Researcher: How does a nanobody grip a surface where aromatic and other greasy side chains lie among charged ones? The target is a bacterial DUF4143 domain-containing protein.

Target sequence: MCHFLSDVEGYKTDLHFLRDVEGREVDFLVTENRRPWFAVEVKAGSKEVSKNLTYFGQRLEIPFRYQVVSEKDVDIRKDTVRIISLDRFLVSLV

Starting nanobody: QVQLVESGGGLVQAGGSLRLSCAASGFLSRMRIEHWYRQAPGKEREWVAAIDGLGGDTHYADSVKGRFTISRDNAKNTVYLQMNSLKPEDTAVYYCNVISLLSLTSVESYWGQGTQVTVSA

Computed backbone of the complex, before any changes:
């Protein structure tokens, strides 16, 4: 009973598009109770880690950072970013 | 419908250990973040640990680093919190929370009902 009431009062989950005044973008950020938890940036390839994802990840202290790529058969970690193929990412949603 | 059920709480002496479990029933997207939170009487709920559903990366609050370990058994659809070197200030109700990304435009959050941990001096 007490647990249920606390959960209802305290927490809202949102999806955001990130863009700053200098034009840096990340495709979306998931927050819960206004705290950032993970961000996703879609890119063509896996050779470079997204600079925008790294920038926002550090500045907003986003714990989990995903670069989703059109390149097939990718599921690797570079630095603080997980890079994963779009088809694997979409299967992860279902 | 997703339901989360925490277990493993109890009374333990300072310096002791407990292992909490959070079992999920229903479907959880693999693109998810599992959390443990805790709330002591008269205090705000505080985040304790997180693990992602894909890579298994973990993050911890400073107050529990080195003492607590979050882990997941995918076959059992269960997240664990191993709590070592427990202190009286760890006394709280511990809650499991999962944020699940269901589509590029849809995210859901699920909470368990909590399990009491009491650490005596």
């Amino acid at each position: 009973m007490c647990h249920f009431l606390s959960d209802v009062e305290g927490y809202k989950t949102d999806l955001h598009f990130l863009r700053d005044v200098e034009g840096r973008e990340v495709d979306f950020l998931v927050t819960e109770n206004r705290r950032p938890w993970f961000a996703v940036e879609v890119k063509a390839g896996s050779k470079e880690v997204s600079k925008n994802l790294t920038y926002f990840g550090q500045r907003l202290e986003i714990p989990f950072r995903y670069q989703v790529v059109s390149e097939k058969d990718v599921d690797i970690r570079k630095d603080t970013v997980r890079i994963i193929s779009l088809d694997r990412f979409l299967v992860s949603l279902v | 419908q997703v339901q989360l059920v925490e277990s493993g709480g109890g009374l333990v002496q300072a310096g002791g250990s407990l292992r909490l479990s959070c079992a999920a029933s229903g479907f959880l997207s693999r693109m998810r973040i599992e959390h443990w939170y805790r709330q002591a009487p008269g205090k705000e709920r505080e985040w304790v640990a997180a693990i992602d559903g894909l890579g298994g990366d973990t993050h911890y609050a400073d107050s529990v680093k080195g003492r607590f370990t979050i882990s997941r058994d995918n076959a059992k659809n269960t997240v664990y919190l191993q709590m070592n070197s427990l202190k009286p200030e760890d006394t709280a109700v511990y809650y499991c929370n999962v944020i699940s990304l269901l589509s590029l435009t849809s995210v859901e959050s699920y909470w368990g009902q909590g399990t009491q941990v009491t650490v005596s001096a």

Modeller: It has to cover the nonpolar patches while giving nearby polar groups partners. All structures and outcomes here are computed predictions, untested by experiment. Numbering runs sequentially along each chain, without an antibody scheme. Mutations are always in the binder, and each step is compared with the baseline, the best design so far.

Researcher: Is L54->V with V107->I predicted to improve on the start?

Modeller: No, it is a large step backward. L54 in CDR2 rests on target Y66, and V107 in CDR3 on target T13 and L15. The variant has no reliable pose, so lost reach at 54 and crowding at 107 are only guesses.

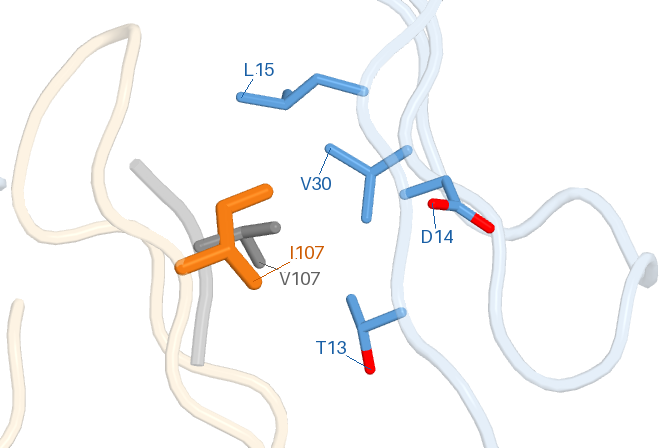
V107->I overlaid on the earlier pose near target T13 and L15, with the old side chain gray, the new orange and target residues blue. Throughout, dashed lines are the polar contacts of just the one model drawn; a bond that most other predictions lack is treated as absent in the text.

Researcher: Can I order F27->T with N97->K without losing predicted binding?

Modeller: No, binding likely drops. In CDR1, T27 gives up F27's packing on target V94. In CDR3, K97 replaces a hydrogen bond to target E32 with a salt bridge, while binder Y37 takes over from S109 in bonding to E32. The new charge pair apparently fails to offset the losses.

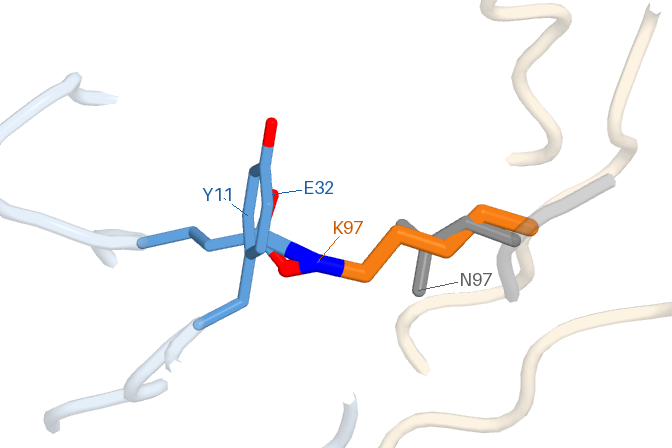
N97->K beside target Y11 and E32.

Researcher: If the baseline acquires D52->A and S103->M, which way does predicted binding move?

Modeller: Sharply downward, with no dependable pose. D52 in CDR2 lies against target F64 and hydrogen-bonds to target Y66, a bond alanine cannot make. S103 in CDR3 only grazes target L93, so I suspect the former mutation more.

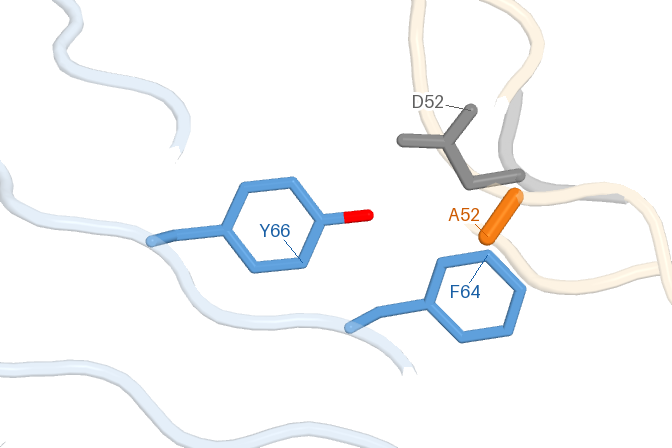
D52->A overlaid on the earlier pose near target F64 and Y66.

Researcher: Say whether G55->A with D57->S raises predicted binding.

Modeller: It doesn't; it lowers it greatly, and the pose becomes uncertain. Both are in CDR2, where G55 brushes target R82 and D57 touches target F64 and forms a salt bridge with target R77. Serine lacks that charge, and alanine may restrict the loop.

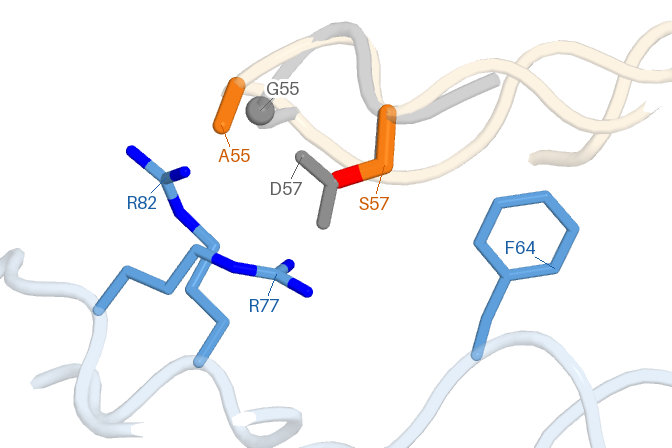
D57->S and G55->A overlaid on the earlier pose near target F64, R77 and R82.

Researcher: Does L28->V with D57->E gain or lose modelled affinity?

Modeller: It gains, and becomes the baseline. Position 28 in CDR1 has no lasting target contact either way. E57 keeps the contact with target F64 and the bridge to R77, and also packs against that arginine. Its extra reach may help, though V28 could contribute indirectly.

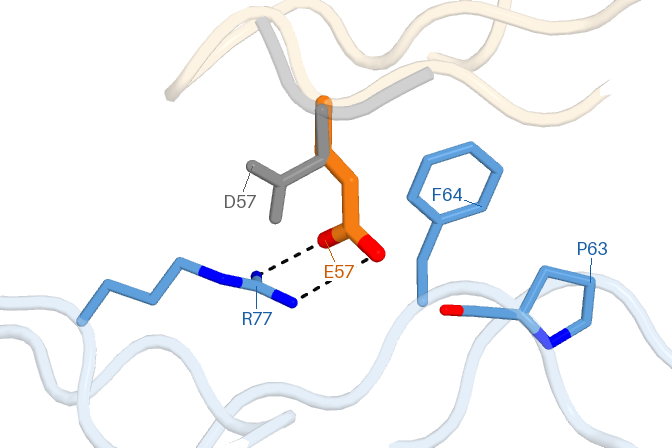
D57->E beside target P63, F64 and R77.

Researcher: Is D52->E with G55->N expected to keep, gain or lose binding?

Modeller: It likely loses a great deal, and no convincing pose emerges. Glutamate keeps D52's charge but may overshoot target Y66. Asparagine also removes glycine's flexibility near target R82.

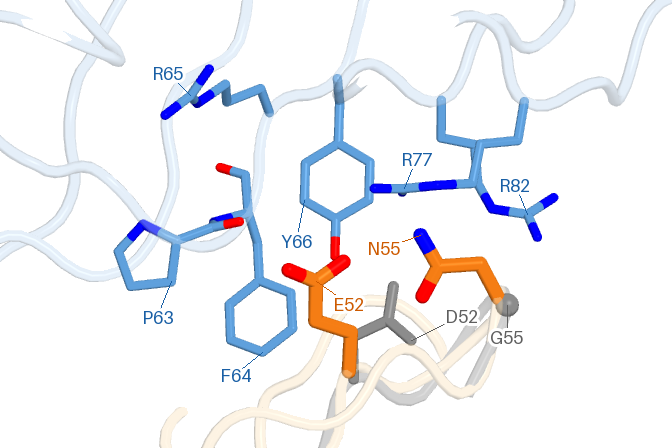
D52->E and G55->N overlaid on the earlier pose near target F64, Y66 and R82.

Researcher: Is G55->Y with N97->D a predicted improvement?

Modeller: No, a major setback, without a trustworthy pose. Tyrosine adds a ring beside target R82 where there was no side chain. Aspartate puts a negative charge where N97 bonded to target E32, so repulsion is plausible.

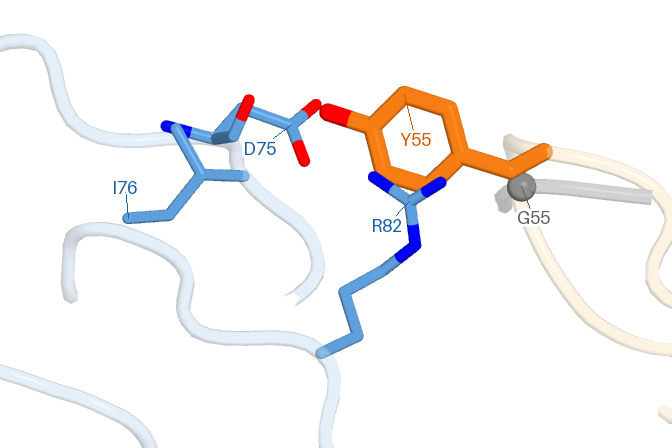
G55->Y overlaid on the earlier pose near target D75, I76 and R82.

Researcher: Could I order I51->F with S103->P and expect binding to hold?

Modeller: No, it likely falls steeply, and the pose is unresolved. I51 in CDR2 only skims target F64, as S103 does target L93. Such faint contacts explain little; the ring or the proline may distort the binder itself.

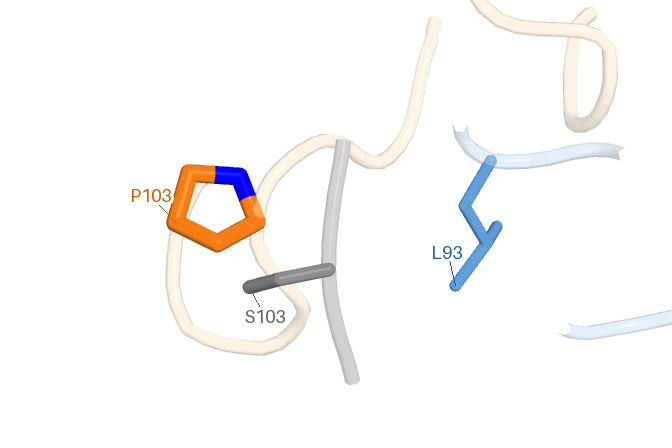
S103->P overlaid on the earlier pose near target L93.

Researcher: Suppose the baseline takes L54->F and I99->M. Where does binding go?

Modeller: Downward, most likely. F54 adds target I84 and F89 to leucine's contacts with Y66 and R82. M99 in CDR3 keeps target E32 and W37 and reaches V30, as binder V107 now does too. But binder M31 in CDR1 loses its backbone bond to target S92 and its packing on L93. Added bulk may pry CDR1 loose.

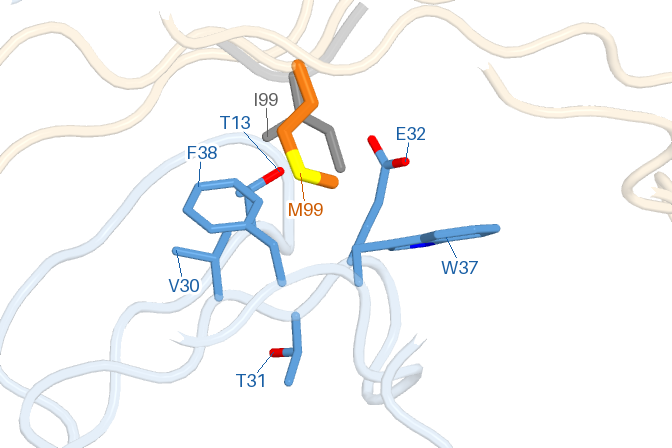
I99->M beside target V30, E32 and W37.

Researcher: Does R30->Y with L54->E raise predicted binding?

Modeller: It lowers it severely, leaving no credible pose. R30 in CDR1 touches target S92 and bonds to it backbone to backbone, which tyrosine could in principle preserve. Glutamate puts charge where leucine covered target Y66, possibly a costly exchange.

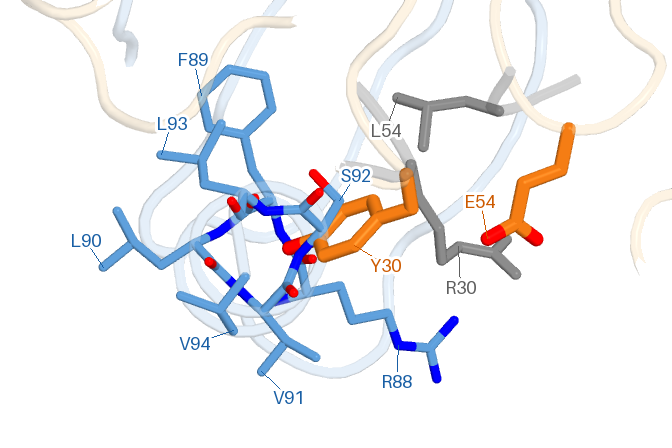
R30->Y and L54->E overlaid on the earlier pose, with target F89, S92 and L93 drawn.

Researcher: Explain whether F27->I with G55->P gains or loses computed affinity.

Modeller: It loses heavily, with no settled pose. Isoleucine may cover target V94 less well than F27, and proline constrains the backbone near target R82. Every replacement of G55 has fared badly, though always alongside another mutation.

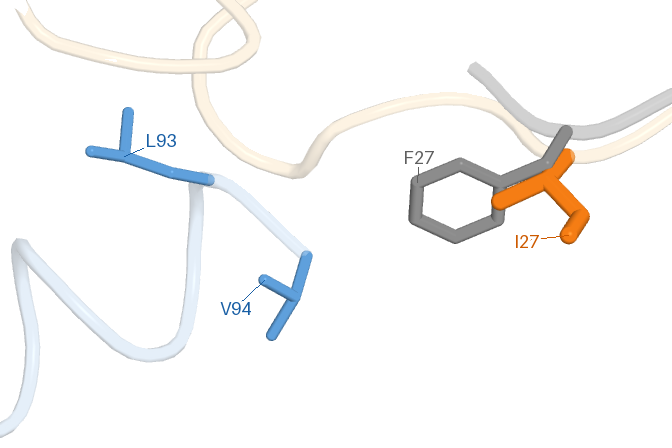
F27->I overlaid on the earlier pose near target L93 and V94.

Researcher: Should E57->I with T105->M keep, gain or lose predicted binding?

Modeller: It likely loses a lot. I57 still packs on target F64 and R77 but cannot form the salt bridge. In CDR3, T105 grazed target L15, whereas M105 meets target C2. Binder R30 picks up target V91, but R30 and M31 lose their backbone bonds to target S92, and binder S29 leaves target L93. Both the lost charge pair and the loosened CDR1 may matter.

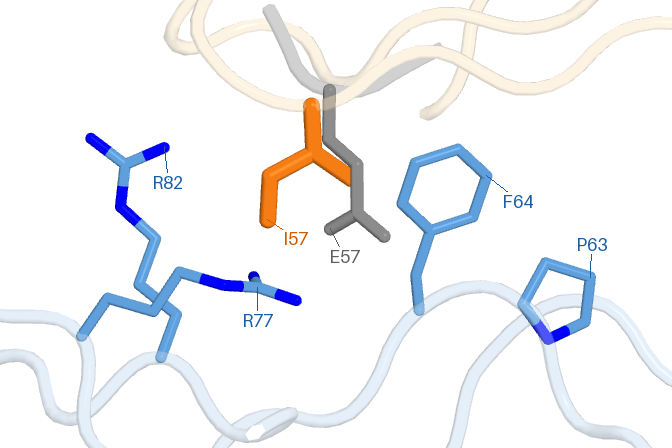
E57->I beside target F64, R77 and R82.

Researcher: Is E34->D with H35->I predicted to beat the baseline?

Modeller: Yes, and both CDR1 mutations carry forward. Neither acid at 34 holds a target contact. I35 packs on target W37 as histidine did, and a wholly nonpolar side chain may suit that ring better. Binder N97 loses its bond to target E32, so the contacts alone don't explain the gain.

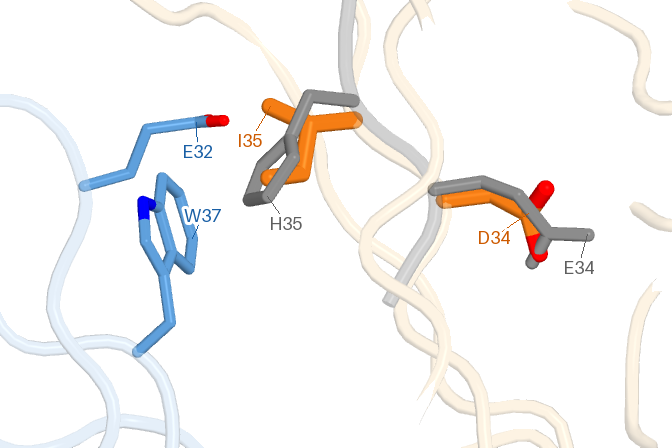
H35->I and E34->D, with target E32 and W37 drawn.

Researcher: Can I order S29->N with E108->P without risking predicted binding?

Modeller: Yes, binding should improve, making this the baseline. S29 was only packing on target L93; N29 also hydrogen-bonds to the backbone of target S92 and L93. Position 108 in CDR3 stays clear of the target, but proline may stiffen the loop. Binder V107 gains a backbone bond to target T13 and packing on V30, and binder N97 regains target E32, although binder L101 leaves target F89. Either mutation could be responsible.

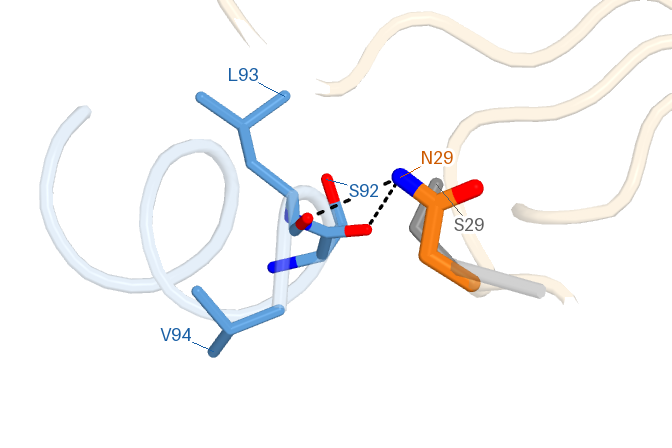
S29->N beside target S92, L93 and V94.

Researcher: With N29->S and D52->E, which way would binding move?

Modeller: Far downward, most likely, and the pose is no longer clear. Reverting to serine gives up N29's bonds to target S92 and L93. Yet earlier baselines docked with serine, while both E52 variants lack a firm pose, suggesting that the fit at target F64 and Y66 is sensitive to length.

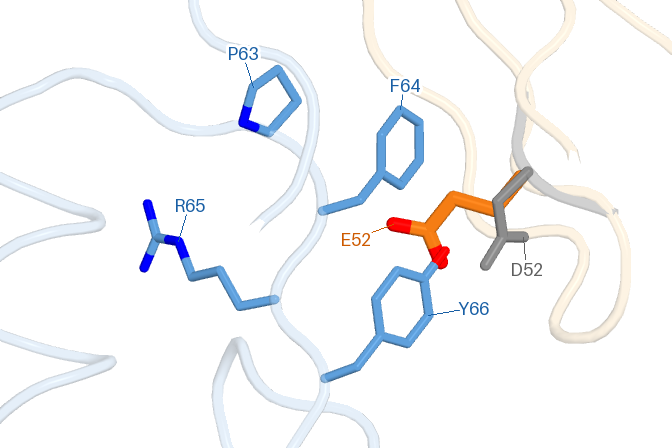
D52->E overlaid on the earlier pose near target F64 and Y66.

Researcher: Say whether M31->N with N97->R raises modelled binding.

Modeller: It doesn't; binding drops sharply and the pose shifts. M31 packs among target F38, Y66, F89, S92 and L93 and bonds to the S92 backbone, whereas N31 holds only F89, through packing and a hydrogen bond. R97 turns the bond with target E32 into a salt bridge and adds bonds to target Y11 and T13. Binder L54 and L101 reach target F89, but binder F27 leaves target V94, and binder N29 loses its hydrogen bonds, merely touching target S92. New polar contacts apparently cannot replace a filled hydrophobic pocket.

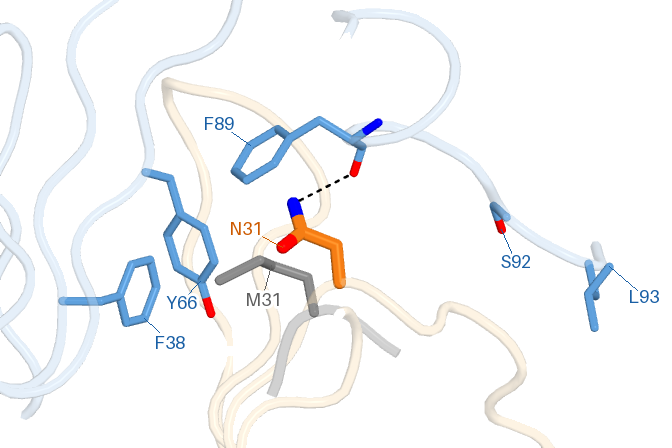
M31->N among target F38, Y66, F89, S92 and L93.

Researcher: Which design is best overall?

Modeller: The one carrying L28->V, S29->N, E34->D, H35->I, D57->E and E108->P. It is predicted to bind far better than the start, with a confidently modelled interface.

Final sequence: QVQLVESGGGLVQAGGSLRLSCAASGFVNRMRIDIWYRQAPGKEREWVAAIDGLGGETHYADSVKGRFTISRDNAKNTVYLQMNSLKPEDTAVYYCNVISLLSLTSVPSYWGQGTQVTVSA

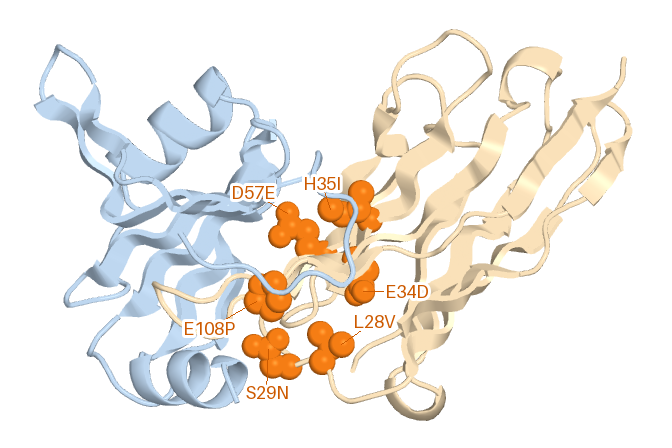
The final complex, with the target pale blue, the binder pale orange and side chains that differ from the start as orange spheres.

Researcher: What does this target want from a binder?

Modeller: The predictions favor a snug nonpolar core, although paired mutations leave individual credit uncertain. Binder M31 fills the pocket around target F38, Y66 and F89, with I33 and L101 also on F38. Binder I35, W47 and I99 cover target W37, and binder F27 covers target V94.

Around that core, they favor binder N29, R30 and M31 bonding to the target backbone at S92, a short aspartate at binder 52 for target Y66, and a neutral asparagine at binder 97 for target E32. Glutamate is favored at binder 57 near target R77, although the final model shows packing there without the salt bridge.

They favor keeping binder G55 and L54, and avoiding charge at 97, a polar residue at 31, and extra bulk that gains contacts while loosening CDR1.